# Isochorismatase and a Three-Helix Minibinder: Changes at the Interface

The target is isochorismatase from Gammaproteobacteria, possibly one domain of the full protein.

Target sequence: MMANSENSVLVIIDVQQKLAQAMPQGVHERLNKQINILLTAAKVLSIPVIVTEQYPKGLGPTEADLQNNLPVGTKTIEKTCFSCLQSEDFRFQLAATHRQQVILVGMETHICVLQTALALKAENYNVHVAEDGVCSRSKSNQYNAIQRMRHAGVIISNVESILFEWLGDASHAEFKTLAKLIV

Starting binder, 65 residues: GRLPTFEEMIEILKETFGEDSDDYKQLKKELEDIFEDFGDDPQESYYFFEVKLQAGKNELRRRNQ

Structure prediction before any mutation:
Amino acid sequence: MMANSENSVLVIIDVQQKLAQAMPQGVHERLNKQINILLTAAKVLSIPVIVTEQYPKGLGPTEADLQNNLPVGTKTIEKTCFSCLQSEDFRFQLAATHRQQVILVGMETHICVLQTALALKAENYNVHVAEDGVCSRSKSNQYNAIQRMRHAGVIISNVESILFEWLGDASHAEFKTLAKLIV
Amino acid sequence: GRLPTFEEMIEILKETFGEDSDDYKQLKKELEDIFEDFGDDPQESYYFFEVKLQAGKNELRRRNQ
């Protein structure tokens, strides 16, 4: 099933300052760029955005580049659980969107992203992960988690594919504006 | 296998950064805060310790380039 702008919710998992500092050199910057493309597109297309933070006292707040681009009124969900579905605040925010298609980005791919993706899949959500919008401290953990999610029926996608699926047609009123984010 | 104790984590920080370094002193304080917040839960404490250790190693490597 392709991404649909009328049924998607974008979930940004734990893109936090201290956690980003633990990532390999260069990975963090590319991750922020890719996530900001989807975030900008979600805002233009009126797609809901949910944001989580893991133990922000220790791992810091959401990265400034993302924080400054969030929709006005976004309520960041603080958690210590790894699966977002163990958070009652997350469950309530997700249910309030009335969306069944969940687009996951963030970190770490093999911990909070993986556990959230598998839990959502078990609750019959249509789950997409942007492969270039997630990262882990280790490439082998990244790869292993992607394969586990693919085997479980999670759709492994990327930012450009999701963007173009949301647009659907080159005649879309926002096509010119949003396609420029990729170039 | 078992997760390292607080004392074992402290020794890893000393070996990595040097006991007299500002890096060690700061990370020791942050580790104390983690254990205060989660008690003696080794699983959650170890994850946060590993993240901070790796972030510190990355910063040290960047300074020495």

No binding was measured here; every structure and every outcome below is computed by a model that predicts structures.

1. Two changes arrive together on the binder's helix 3. S45 has no steady contact with the target. F48 lies against the target's Q54, Y55 and L59, where a strand runs through a loop into a helix. If you tried S45A/F48Y in the binder, what outcome for binding would you anticipate? A predicted improvement, so both changes are kept and this mutant becomes the incumbent. A45 still touches nothing steadily. Y48 keeps all three of the old contacts and adds a hydrogen bond to Q54. That polar contact is a plausible contributor, but the pairing leaves the credit undivided.

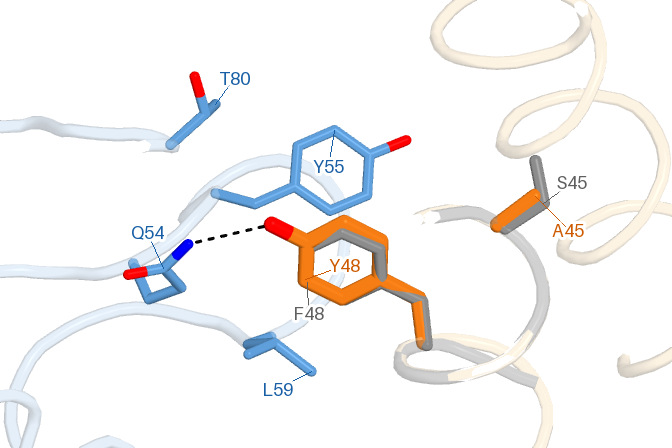
S45A/F48Y in close-up, old side chains gray, new ones orange and target residues blue, with Q54, Y55, L59 and T80 drawn. Throughout, dashed lines are the polar contacts of just the one model drawn; a bond that most other predictions lack is treated as absent in the text.

2. The next change is Y47W, also on helix 3. In the incumbent, Y47 hydrogen-bonds to the target's E108 and packs on I111, both in loops. Choose one label for Y47W: beneficial, detrimental, or neutral. Detrimental, and by a large predicted margin; the incumbent stays. W47 still packs on I111 and also reaches Q54, L59 and F82, but the bond to E108 is gone. More aromatic surface apparently doesn't make up for that lost polar contact.

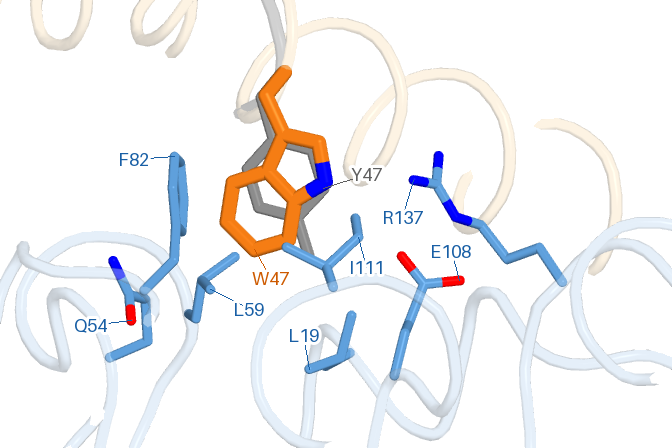
Y47W in close-up, with the target's L19, Q54, L59, F82, E108, I111 and R137.

3. One helical turn past Y48 sits K52. Its side chain hydrogen-bonds to the backbone of the target's G58 and packs on that residue. Is the K52L mutant worth pursuing for binding? Not for binding; the prediction is essentially unchanged, and the incumbent stays. L52 gives up the bond and packs on the target's K18 instead. The new packing may roughly offset what is lost.

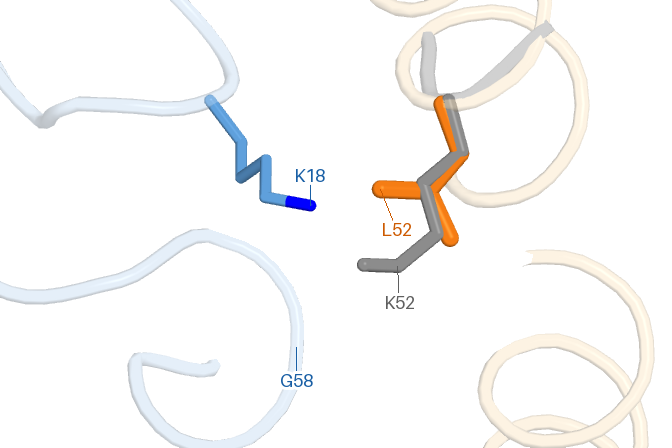
K52L in close-up, with the target's K18 and G58.

4. Now I34V on helix 2 is paired with Y47A on helix 3. I34 only grazes the target's Y55, while Y47 holds its bond to E108 and its packing on I111. Up, down, or flat: binding after I34V/Y47A? Down, by prediction, and the incumbent stays. V34 still grazes Y55, and the binder's V51 now packs on K18, but A47 has no steady contact. Alanine is too small and nonpolar to replace tyrosine's contacts, which probably matters here, though the pair doesn't prove it.

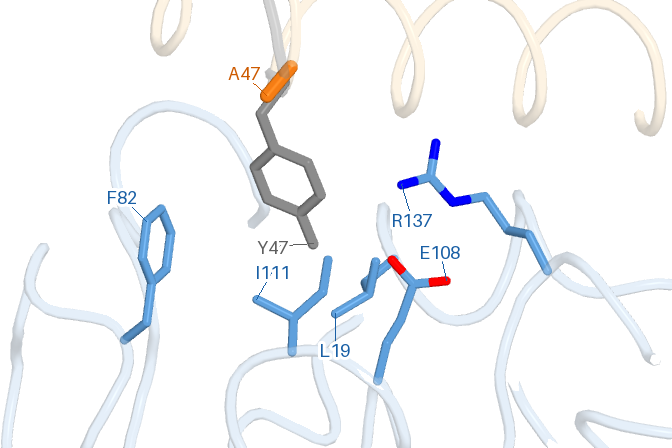
Y47A in close-up, with the target's L19, F82, E108, I111 and R137.

5. D33, on helix 2, lightly touches the target's Y55 and K57. If you tried D33E in the binder, what outcome for binding would you anticipate? Essentially no predicted change, so the incumbent stays. E33 keeps a light touch on Y55 and loses the one on K57. The negative charge is the same and the contacts are slight either way, which likely explains the small effect.

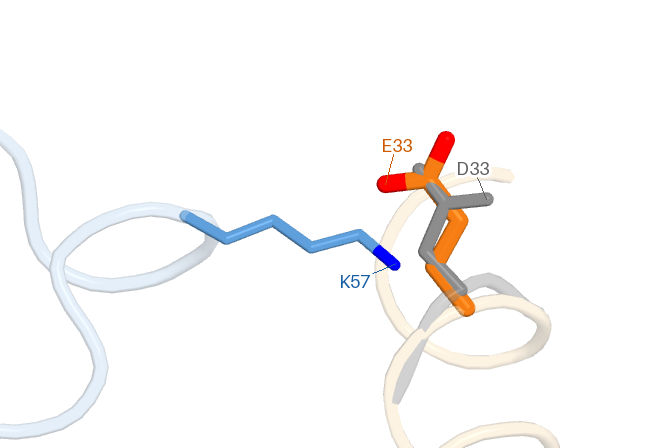
D33E in close-up, with the target's K57.

6. Back to position 47, where the incumbent's tyrosine bonds to E108 and packs on I111. Choose one label for Y47N: beneficial, detrimental, or neutral. Detrimental, again with a large predicted loss, and the incumbent stays. The model doesn't place N47 reliably, so its contacts can't be read. Asparagine is polar but smaller and has no aromatic ring, so it is probably a poor stand-in for tyrosine.

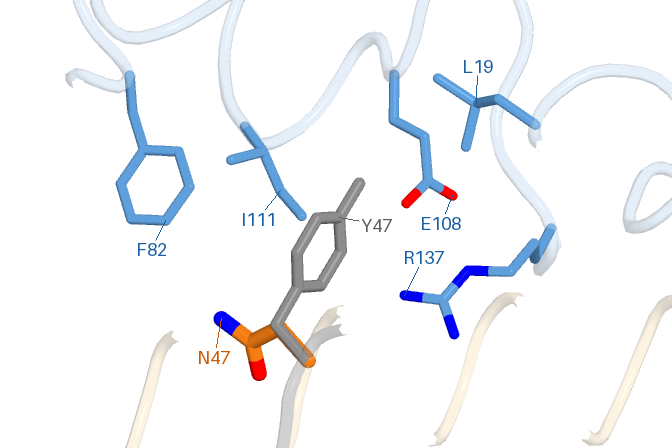
Y47N laid onto the earlier design's pose, with the target's L19, F82, E108, I111 and R137.

7. Y47Q comes together with K52R. The outgoing residues are Y47, with its contacts to E108 and I111, and K52, with its bond to the backbone of G58. Is the Y47Q/K52R mutant worth pursuing for binding? No, it is predicted to bind worse, and the incumbent stays. Q47 makes only faint contact with F82 and I111. R52 packs on K18, placing two positive charges close together, while I34 now packs on Y55. The weaker contacts at 47 and the like charges at 52 could both contribute; the pair can't separate them.

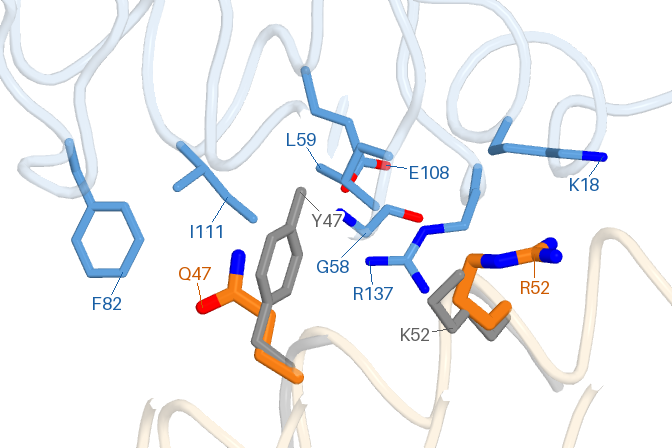
Y47Q/K52R in close-up, with the target's K18, G58, L59, F82, E108, I111 and R137.

8. I34V returns, this time with A55L. I34 grazes Y55, and A55, near the end of helix 3, packs on the target's helical Q21 and A22. Up, down, or flat: binding after I34V/A55L? Flat, by prediction, so the incumbent stays. V34 packs on Y55, and L55 keeps Q21 and A22 while adding K18. Elsewhere, the binder's Q54 packs on R137, and K52 comes close to K18, positive near positive. That crowding of charge may cancel the extra packing.

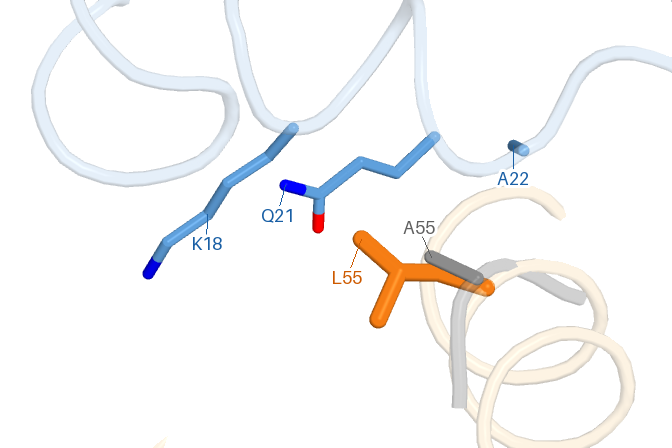
A55L in close-up, with the target's K18, Q21 and A22.

9. I34F is joined by E50A. I34 grazes Y55, and E50, on helix 3, lightly touches the target's R137. If you tried I34F/E50A in the binder, what outcome for binding would you anticipate? A decline, and a large one in the prediction; the incumbent stays. Yet F34 packs on Y55, A50 still brushes R137, and the binder's Q54 packs on R137 too. K52 again sits near K18. The contacts don't account for so large a loss, and neither change is isolated.

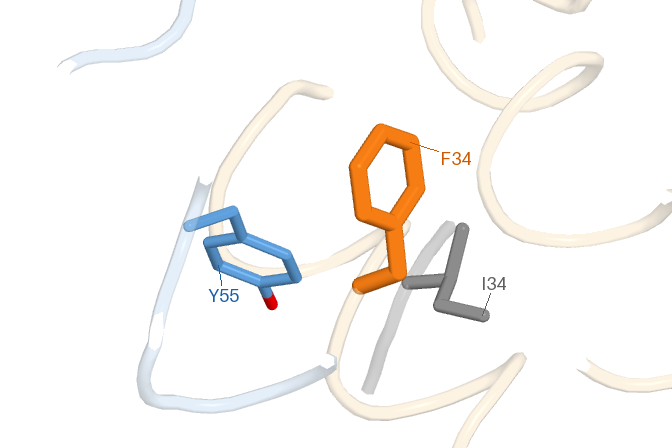
I34F in close-up, with the target's Y55.

10. Two helix 3 positions change at once: Y48E and E50S. Y48 bonds to the target's Q54 and packs on Q54, Y55 and L59; E50 lightly touches R137. Choose one label for Y48E/E50S: beneficial, detrimental, or neutral. Detrimental, with a large predicted drop, so the incumbent stays. Neither new side chain is placed with confidence. A charged glutamate is probably ill suited to a spot beside Y55 and L59, but E50S may share the blame.

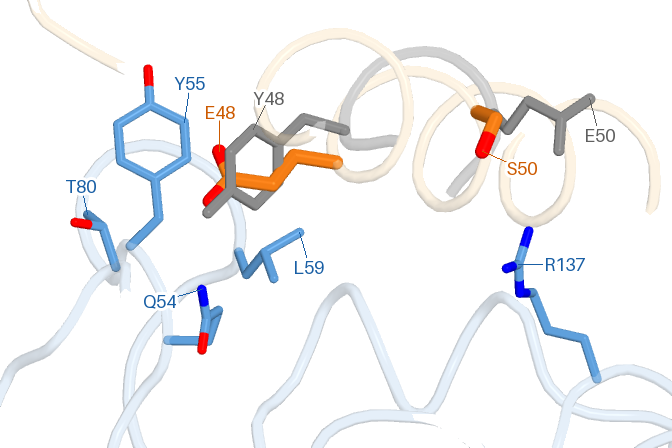
Y48E/E50S laid onto the earlier design's pose, with the target's Q54, Y55, L59, T80 and R137.

11. Y48F is combined with K52L. Y48 has its bond to Q54 and its three packing partners, and K52 has its bond to the backbone of G58. Is the Y48F/K52L mutant worth pursuing for binding? No, it is predicted to bind worse, and the incumbent stays. F48 keeps the packing but loses the bond to Q54; L52 packs on K18. K52L alone made no real difference, so suspicion falls on Y48F or on the combination.

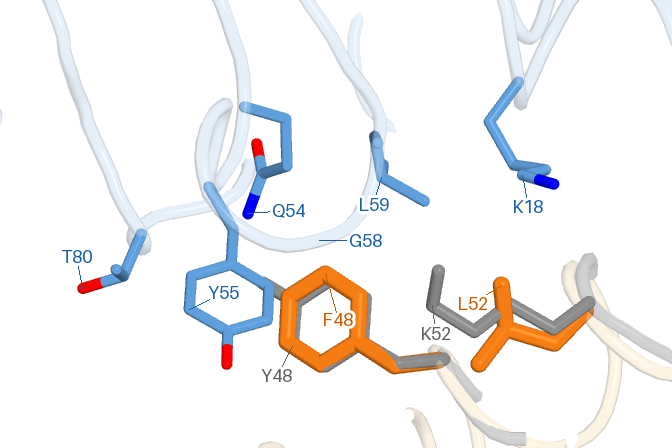
Y48F/K52L in close-up, with the target's K18, Q54, Y55, G58, L59 and T80.

12. E44, early in helix 3, barely reaches the target's Q54 and T80. Up, down, or flat: binding after E44K? Up, by prediction. The change is kept, and the incumbent now carries K44, A45 and Y48. The K44 side chain hydrogen-bonds to the backbone of T80 and packs on F82. These firmer contacts are the likely reason, since this change was made alone.

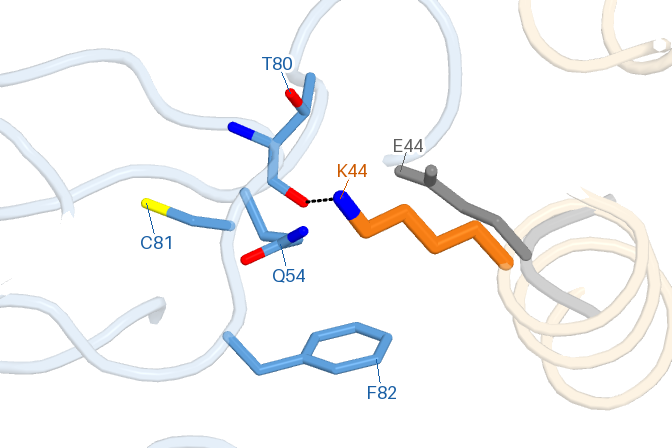
E44K in close-up, with the target's Q54, T80, C81 and F82.

13. F38, on helix 2, packs on the target's Y55 and T80. If you tried F38T in the binder, what outcome for binding would you anticipate? A predicted decline, so the incumbent stays. T38 has no steady contact, and K44 loses both its bond to T80 and its packing on F82. I34 gains packing on Y55, while K52 moves close to K18. Threonine is probably too small to fill phenylalanine's place.

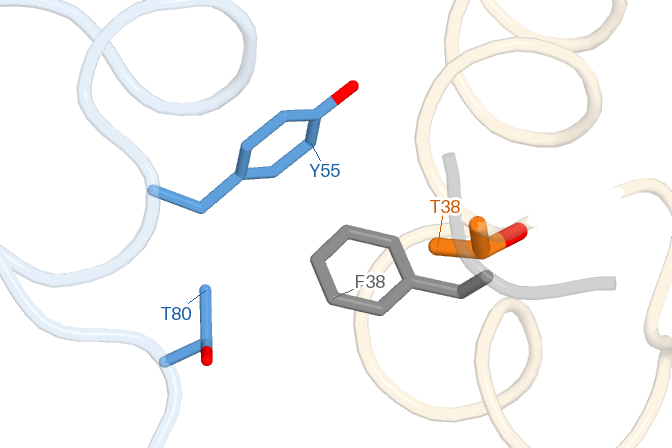
F38T in close-up, with the target's Y55 and T80.

14. I34F appears again, now with K52T. I34 grazes Y55, and K52 bonds to the backbone of G58. Choose one label for I34F/K52T: beneficial, detrimental, or neutral. Detrimental, by a large predicted margin, and the incumbent stays. F34 packs on Y55, T52 only brushes K18, and K18 gains a salt bridge with the binder's E30 plus packing from V51 and A55. These gains don't explain the result. Losing the G58 bond isn't a sufficient reason either, since K52L lost it too without harm.

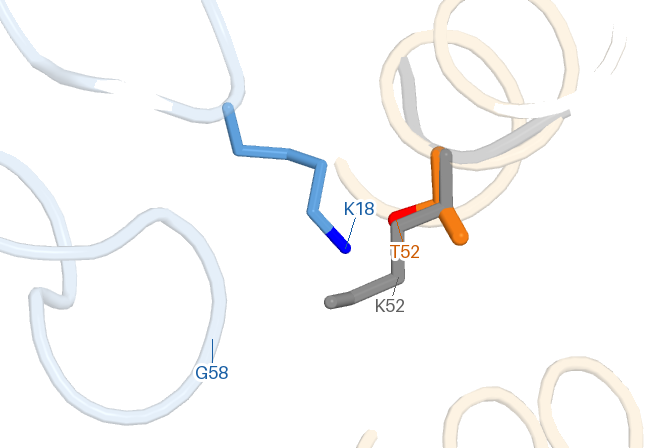
K52T in close-up, with the target's K18 and G58.

15. Y48 is next exchanged for a small nonpolar residue, giving up a side chain that bonds to Q54 and packs on Q54, Y55 and L59. Is the Y48V mutant worth pursuing for binding? Not for binding; it is predicted to be about the same, and the incumbent stays. V48 still packs on Y55 and L59 but leaves Q54. K44 shifts its bond from T80's backbone to its side chain and packs there, and V51 packs on K18. The retained nonpolar packing, with these shifts, may compensate.

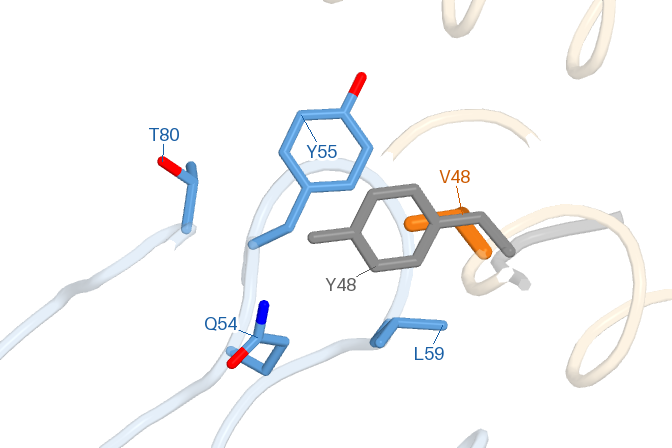
Y48V in close-up, with the target's Q54, Y55, L59 and T80.

16. The same tyrosine, with the same contacts, is now replaced by a larger aromatic. Up, down, or flat: binding after Y48W? Down, and far down in the prediction; the incumbent stays. W48 packs on Y55, G58 and L59 and bonds to the backbone of G58. Meanwhile K52 loses its own bond there, K44 loses T80 and F82, and K52 nears K18. I34 and Q54 gain packing on Y55 and R137. Tryptophan's bulk probably disturbs its neighbors more than its own contacts repay.

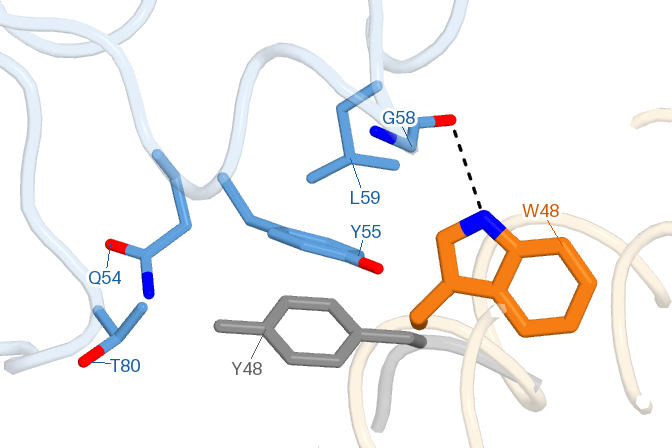
Y48W in close-up, with the target's Q54, Y55, G58, L59 and T80.

17. Y48F is paired with N58I. Y48 has its usual contacts, and the N58 side chain, near the end of helix 3, hydrogen-bonds to the backbone of the target's Q21, A22 and M23. If you tried Y48F/N58I in the binder, what outcome for binding would you anticipate? A large predicted decline, so the incumbent stays. F48 keeps its packing without the Q54 bond, and I58 has no steady contact. The binder's Q54 bonds to R137 and A55 packs on K18. Isoleucine's side chain can't form hydrogen bonds, so losing N58 is a likely part of the cost, though not an isolated one.

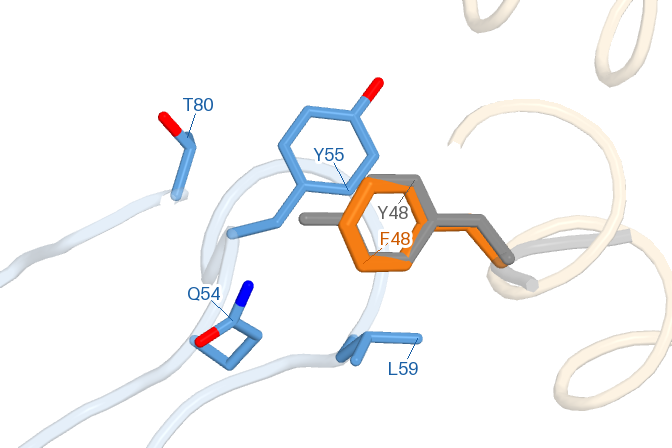
Y48F in close-up, with the target's Q54, Y55, L59 and T80.

The best design overall is therefore the incumbent with E44K, S45A and F48Y, predicted to bind far better than the starting binder.

Final binder: GRLPTFEEMIEILKETFGEDSDDYKQLKKELEDIFEDFGDDPQKAYYYFEVKLQAGKNELRRRNQ

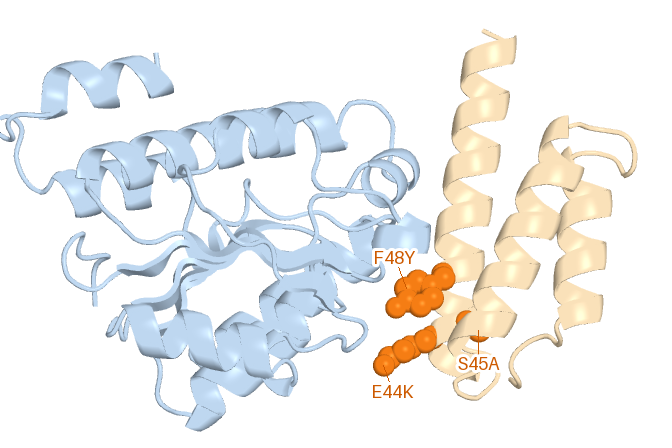
The whole final complex, target pale blue and binder pale orange, with the side chains that differ from the start as orange spheres.

What does this target want from a binder? The predictions favor a tyrosine at 47, bonding to E108 and packing beside I111 and F82. Every replacement tried there loses the E108 bond and scores worse, although alanine and glutamine were tested only in pairs. At 48, they favor a side chain that packs on Y55 and L59: tyrosine serves well and valine about equally, while tryptophan is too disruptive. Phenylalanine and glutamate fare poorly there, but only in combinations.

At 44, a lysine that reaches T80 and F82 is favored over glutamate. At 38, a large aromatic against Y55 and T80 is favored over threonine. At 58, keep a polar side chain that can bond to the backbone of Q21, A22 and M23; the evidence comes from one pair, so hold it loosely.

Some positions are more forgiving. D33E and K52L change little, and so does I34V with A55L. Be wary of phenylalanine at 34, which appears in two poor pairs but never alone, and of more positive charge near K18. The effects of S45A and of changes at E50 remain unresolved. D37, which bonds to Y55 and pairs its charge with K57, was never varied, so its contacts are a reason to keep it rather than a tested lesson.